User: A tyrosine juts from the last helix of my target, an ATP-cone domain-containing protein, and both helices of a 64-residue minibinder gather around it.

Target: MRYKRFLPLVYTRNGKVEYDPGCIYRSLLRETDVSKGDALRVTKKVTRVLIKTNLSIITAPLIREVANVQLLKMGLERIRLQYTRLGMPKYDIKGLKEKYHDINEILREIGEWTLWEYDAVDELISKK

Starting binder: NKKELEKEFEKQKKKYKKLKKAFKKANKEFIKAGDASEKFLQILLASFESFAIPYRLFVALSLH

The two are predicted to dock like this:
């Protein structure tokens, strides 16, 4: 029998997946100039916060905002500015531009992602 | 301060629900028309600007 985790699930466009703190660690290193030591500290702090919220389902934007708060609290302002992505992430837009040539096709994908984000937020705020 | 956070959270929740309804309607109209309207683009931009605030308020209330 597989051991069931008590960590939250992450709501994605491809379904719900298990929370993986390694994804946060790798994204910090990929997207910023943060040290490995600080990336580990941020990752641990983020995981602790997410567990304290006692949420069963979370989203990538929520995880990122929690990480931004931890970076600010640690005085890592330049790293926080590098990691801050309000709205649609630039990585996702760049990928859409490489895949599609028509702006309306890109906007259809962005619209679908936006609907998913609204649904994820509704689940989060309705639990209050 | 917790009381003020709860008031702000409910205000943003109400605003968020209105934006969701407006976006769903505009997105449906966009899909039907095949071309993005100025209205759709404005609502999309408003959605992007508004996503972070509810998350920050929810986390603050959950840690209290």

How should I compare variants of this binder?

Reply: Compare each design with the reference, the best design so far and the one on which its substitutions are made. All structures and binding effects here come from computation, not measurement. That tyrosine is the target's Tyr118.

User: Binder Phe23, in helix 1, lies against target Gly111, Thr114, Leu115 and Tyr118. What does F23G do?

Reply: The design is inferior by the score, and no binding arrangement is reliably predicted. Glycine probably leaves that patch uncovered and loosens the helix too.

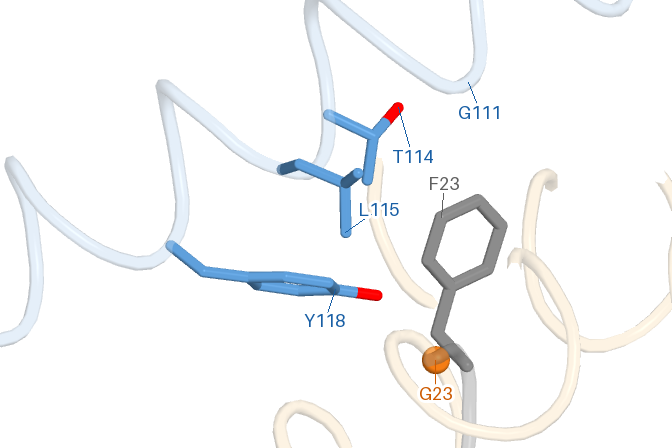
F23G near target Gly111, Thr114, Leu115 and Tyr118, with the old side chain gray, the new residue orange and the target blue. Throughout, dashed lines are the polar contacts of just the one model drawn; the description keeps to bonds found in a majority of the models.

User: Further along, binder Asn27 grazes target Gly111 and Leu115, while binder Phe30 covers target Asn104, Leu107 and Arg108. What about N27L with F30T?

Reply: By the score, the pair is inferior, and the binder's placement becomes uncertain. Threonine may be too small to replace the ring, but either substitution could be responsible.

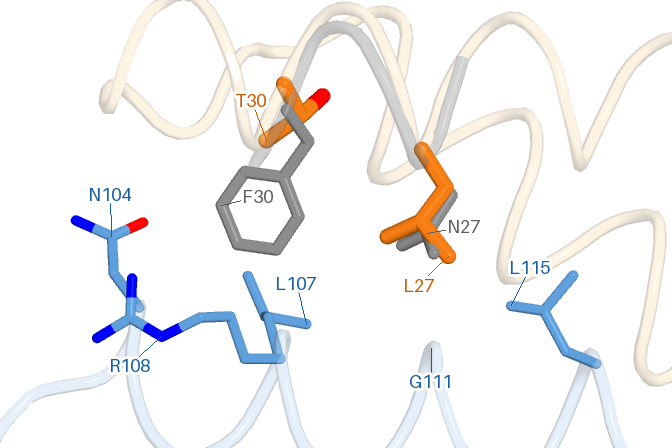
N27L and F30T, overlaid on the earlier pose, near target Asn104, Leu107, Arg108, Gly111 and Leu115.

User: Binder Phe9, in helix 1, meets target Ile125 and Lys128, and the backbone of binder loop residue Ala36 hydrogen-bonds to target Asn104. And F9V with A36Q?

Reply: This design is inferior by the score and has no dependable pose. It alters both ends of the interface, so the cause could lie at either.

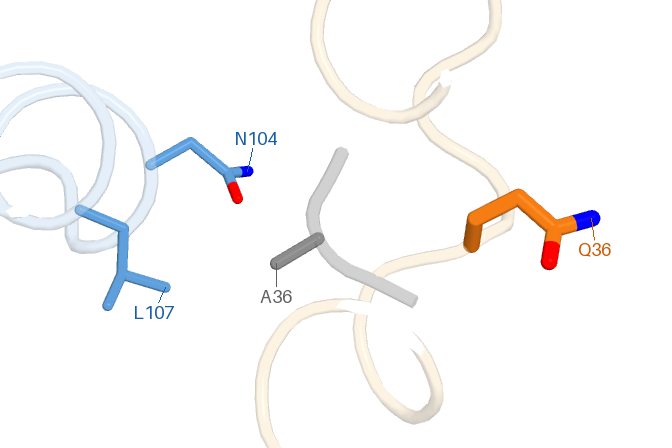
A36Q, overlaid on the earlier pose, near target Asn104 and Leu107.

User: In helix 2, binder Phe58 rests on target Leu55 and Leu124. How does F58I fare?

Reply: It is superior by the score and becomes the reference. Isoleucine keeps both leucines, while binder Ser62 gains target Leu55 and binder Leu63 gains target Thr53, although binder Tyr55 loses its hydrogen bond to target Thr59. A smaller hydrophobic side chain may let this end of the helix settle better.

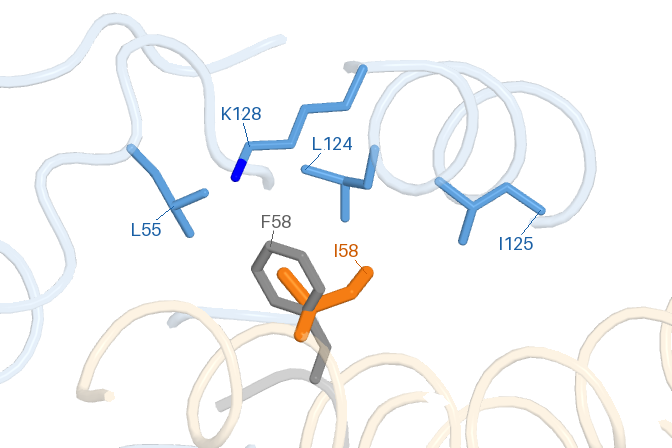
F58I among target Leu55, Leu124, Ile125 and Lys128.

User: Asp35, in the binder's loop, hydrogen-bonds to target Asn104. What happens with D35V?

Reply: The score is about level, so the reference stays. Valine only brushes Asn104, and binder Tyr55 regains its bond to target Thr59. The exposed loop bond may be worth little, or shifts elsewhere may offset its loss.

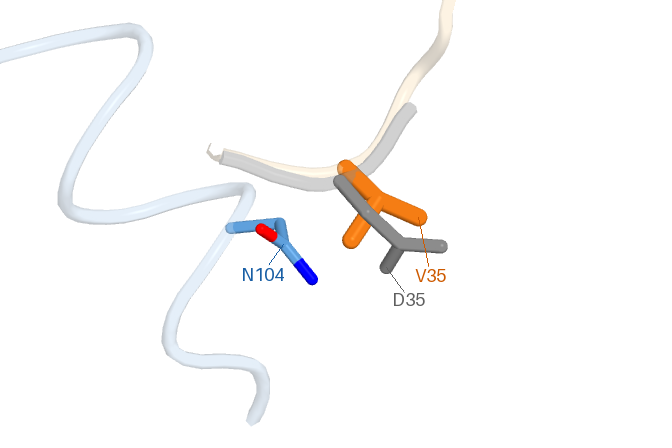
D35V beside target Asn104.

User: Binder Phe51, midway along helix 2, contacts target Thr114, Glu117, Tyr118 and Val121. What about F51M?

Reply: It roughly ties with the reference and is not kept. Methionine holds only Glu117 and Tyr118, but a flexible nonpolar chain apparently fills enough of the space.

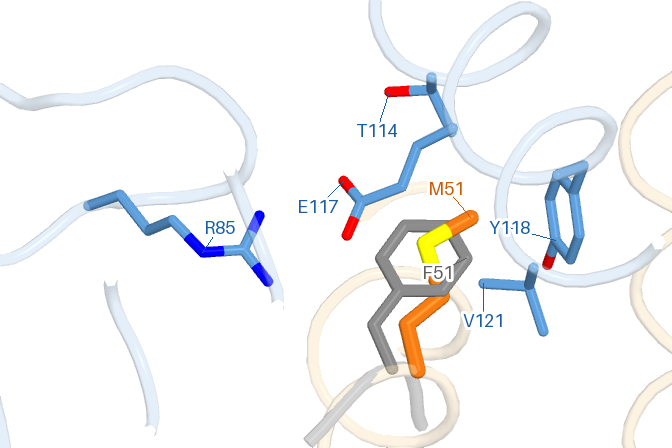
F51M near target Thr114, Glu117, Tyr118 and Val121.

User: Binder Phe30 covers target Asn104, Leu107 and Arg108, and binder Leu63, at the end of helix 2, meets target Lys52 and Thr53. What do F30N and L63I do together?

Reply: They make the design inferior by the score. Isoleucine retains both partners, whereas asparagine finds no lasting contact. That suggests the missing ring matters, though the pair cannot prove it.

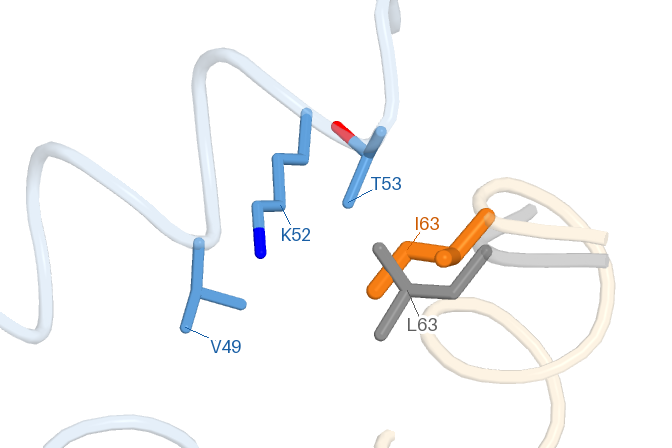
L63I near target Val49, Lys52 and Thr53.

User: From those same contacts, what about F30L with L63H?

Reply: That design is far inferior by the score, with no trustworthy placement. Leucine offers less surface than phenylalanine and histidine is more polar than leucine, so packing may suffer at both ends.

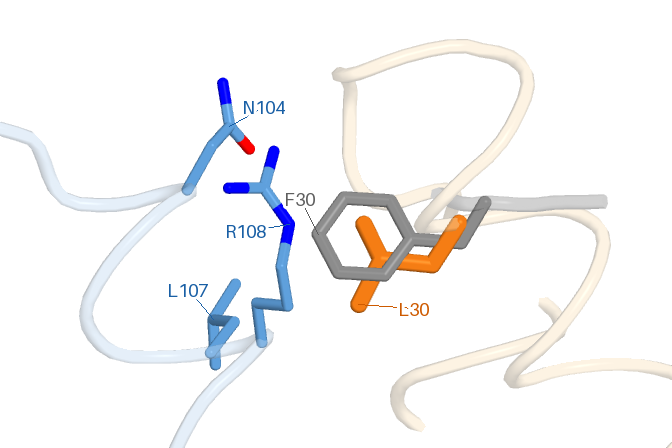
F30L near target Asn104, Leu107 and Arg108.

User: Binder Lys20, in helix 1, lies on target Tyr118 and forms salt bridges with Asp119 and Asp122. Binder Pro54, in helix 2, skims target Val121. How do K20R and P54M fare?

Reply: The result is superior by the score, and both enter the reference. Arginine contacts Tyr118 and pairs with Asp122, while methionine reaches target Ile125. The backbone of binder Gly34 also gains a hydrogen bond to target Asn104. Replacing a helical proline could relieve strain while adding nonpolar contact, but this design alone cannot assign credit.

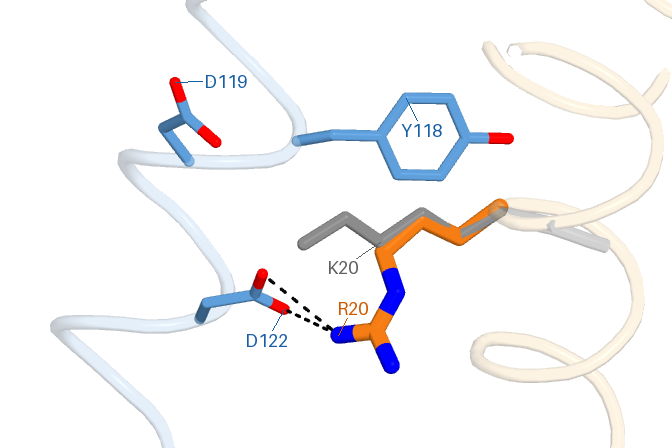
K20R near target Tyr118, Asp119 and Asp122.

User: With binder Arg20 now on target Tyr118 and Asp122, what does R20K do?

Reply: The score is essentially unchanged, and the reference keeps arginine. Lysine still touches Tyr118 and pairs with Asp122, which points to P54M as the source of the preceding gain.

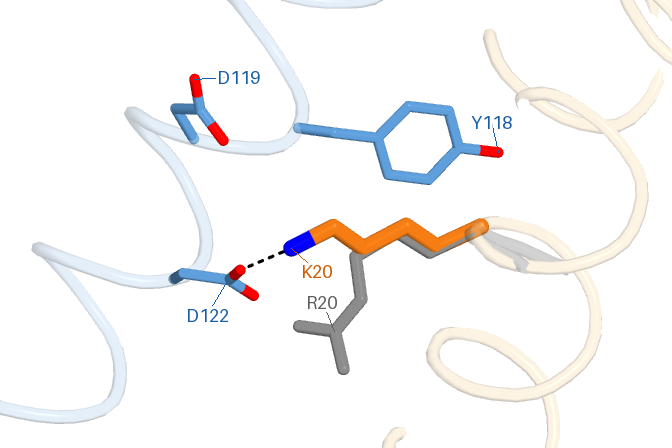
R20K beside target Tyr118, Asp119 and Asp122.

User: Binder Phe51 still sits among target Thr114, Glu117, Tyr118 and Val121. And F51Y?

Reply: Tyrosine is inferior by the score. It loses Thr114 and Val121, but so does the tolerated methionine. The likelier cost is fitting a polar hydroxyl on a rigid ring into this space.

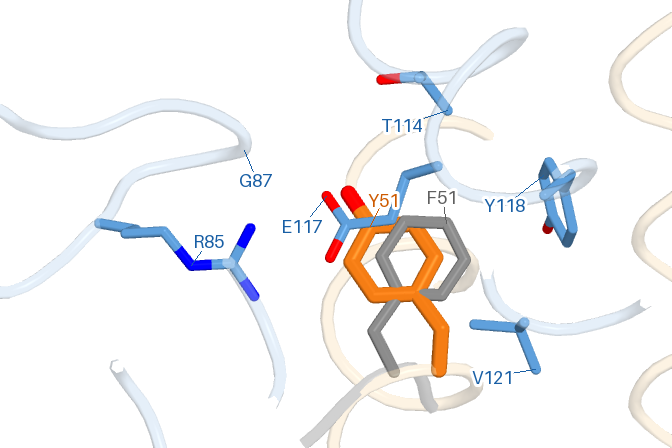
F51Y near target Arg85, Gly87, Thr114, Glu117, Tyr118 and Val121.

User: Binder Leu19, in helix 1, grazes target Tyr118, and binder Val59, in helix 2, presses on target Leu62. What about L19V with V59T?

Reply: By the score, this design is inferior. Binder position 19 stays peripheral, while threonine makes only faint contact with target Val49, Thr53, Leu62 and Val66. Its hydroxyl may suit that largely nonpolar patch poorly, and valine at 19 may also weaken the helix.

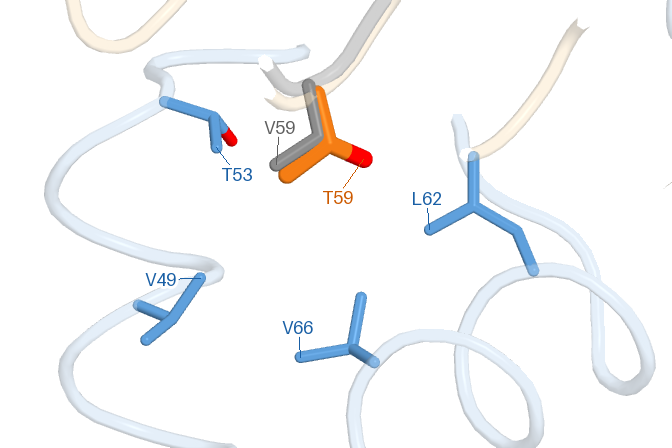
V59T near target Val49, Thr53, Leu62 and Val66.

User: Starting from the same two residues, what do L19F and V59Y give?

Reply: They give a design inferior by the score. The backbone of binder Phe19 hydrogen-bonds to target Tyr118, and the new tyrosine trades target Leu62 for Val49, Val66 and Val69. Binder Tyr55 and Leu63 each lose a partner, so the added bulk may displace neighbours.

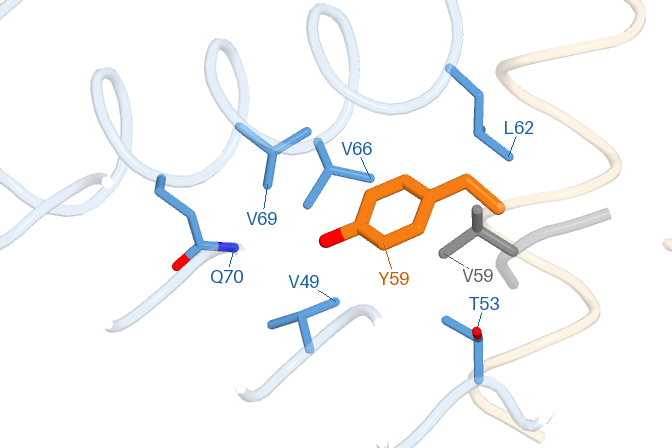
V59Y among target Val49, Thr53, Leu62, Val66, Val69 and Gln70.

User: Binder Ala36 bonds through its backbone to target Asn104. How does A36P compare?

Reply: It scores about even and is not carried forward. Proline, which has no backbone amide hydrogen, loses that bond but leans on target Leu107, plausibly a fair exchange.

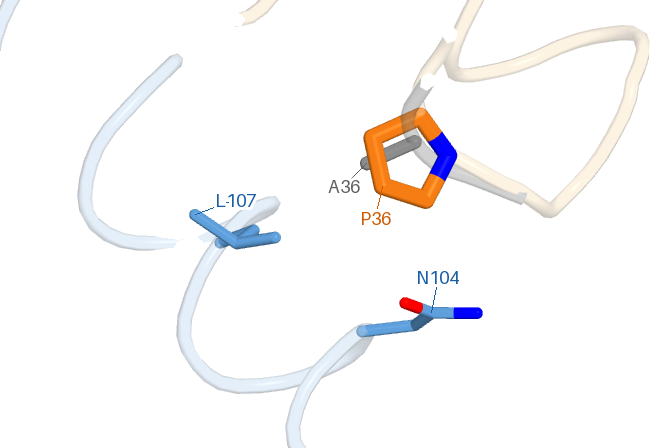
A36P beside target Asn104 and Leu107.

User: What about V59Y alone, replacing the binder valine that touches target Leu62?

Reply: The single substitution is inferior by the score. Tyrosine leaves Leu62 for target Val49 and Thr53. Together with the threonine design, this suggests a preference for something compact and nonpolar.

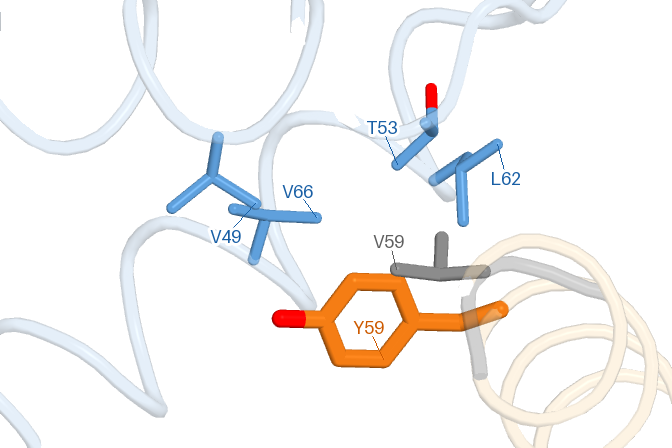
V59Y near target Val49, Thr53, Leu62 and Val66.

User: Binder Ser62, late in helix 2, nestles against target Thr53 and Leu55, and binder Leu19 skims target Tyr118. What do L19F and S62W do?

Reply: The combination is inferior by the score. Phenylalanine hardly reaches Tyr118, and tryptophan leaves serine's partners for target Lys128. Binder Met54 loses target Ile125, and binder Val59 loses target Leu62. Tryptophan may be too large here, though its effect is not isolated.

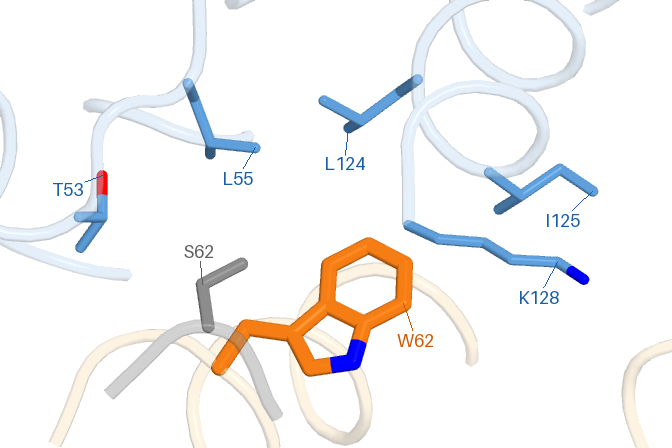
S62W near target Thr53, Leu55, Leu124, Ile125 and Lys128.

User: Binder Ile58 touches target Leu124, and binder Leu63 touches target Lys52 and Thr53. And I58Q with L63F?

Reply: This pair is inferior to the reference by the score. Phenylalanine keeps the same partners, while glutamine contacts target Leu55 and Leu124 and hydrogen-bonds to the latter's backbone. That bond may not repay placing an amide between leucines, but the larger ring could also contribute.

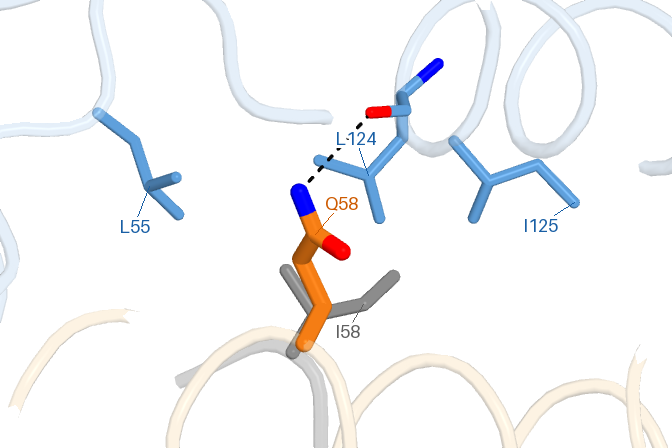
I58Q among target Leu55, Leu124 and Ile125.

User: In helix 1, binder Lys13 lies on target Ile125, and binder Arg20 engages target Tyr118 and Asp122. What about K13R with R20E?

Reply: The score hardly moves, and neither is kept. The new arginine retains Ile125. Glutamate retains Tyr118 but sits near the like charges of target Asp119 and Asp122. Binder Lys17 takes over the salt bridge to Asp122, which may compensate.

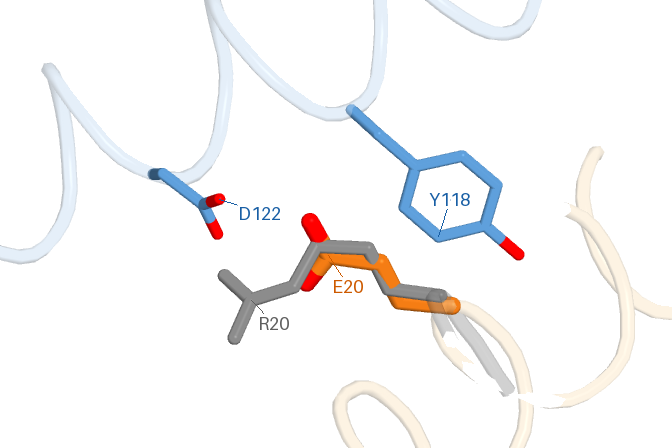
R20E beside target Tyr118 and Asp122.

User: Binder Arg20 has those same partners, and binder Asp35 bonds to target Asn104. How does R20K with D35V fare?

Reply: It is superior by the score and becomes the reference. Lysine keeps Tyr118 and the Asp122 salt bridge, valine only grazes Asn104, and binder Gly34 loses its bond to that residue. Each substitution is neutral alone in an earlier design, and the contacts do not explain their joint gain.

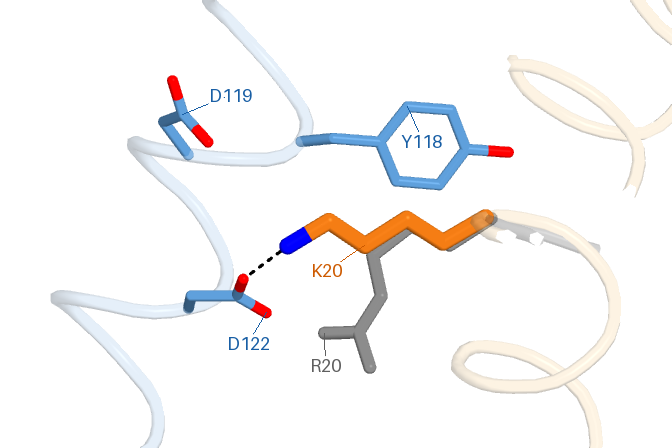
R20K near target Tyr118, Asp119 and Asp122.

User: Which design is best overall?

Reply: It is this reference, carrying D35V, P54M and F58I. It is far superior to the start by the score, and its interface is confidently predicted.

Final binder: NKKELEKEFEKQKKKYKKLKKAFKKANKEFIKAGVASEKFLQILLASFESFAIMYRLIVALSLH

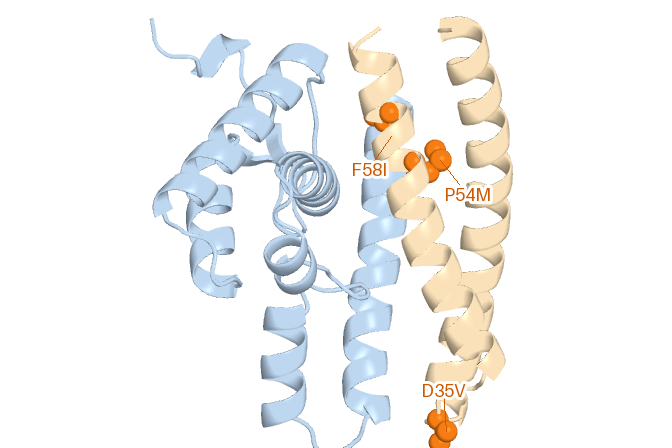
The whole final complex, with the target pale blue, the binder pale orange and the side chains that differ from the start as orange spheres.

User: What does this target want from a binder?

Reply: The predictions favor a long, mostly nonpolar face. Binder Tyr16, Lys20, Phe23, Ser47 and Phe51 surround target Tyr118. Phe23 appears to need its bulk, and position 51 accepts phenylalanine or methionine. Binder Phe30 covers the patch around target Leu107, and every design replacing it is inferior, though each carries a second substitution.

Along helix 2, the favored binder residues are methionine at 54 against target Ile125, isoleucine at 58 between target Leu55 and Leu124, and valine at 59 on target Leu62. Binder Leu41, Leu44, Phe48, Tyr55 and Arg56 also make modelled contacts, but no substitution tests them. A positive binder side chain consistently pairs with target Asp122, though it need not come from position 20, and the binder's loop tolerates some change.

The predictions argue against glycine at binder position 23 and tyrosine at 51 or 59. Less firmly, since the evidence comes from paired substitutions, they disfavor shrinking Phe30, placing polar groups at 58 or 59, and adding bulk at 62.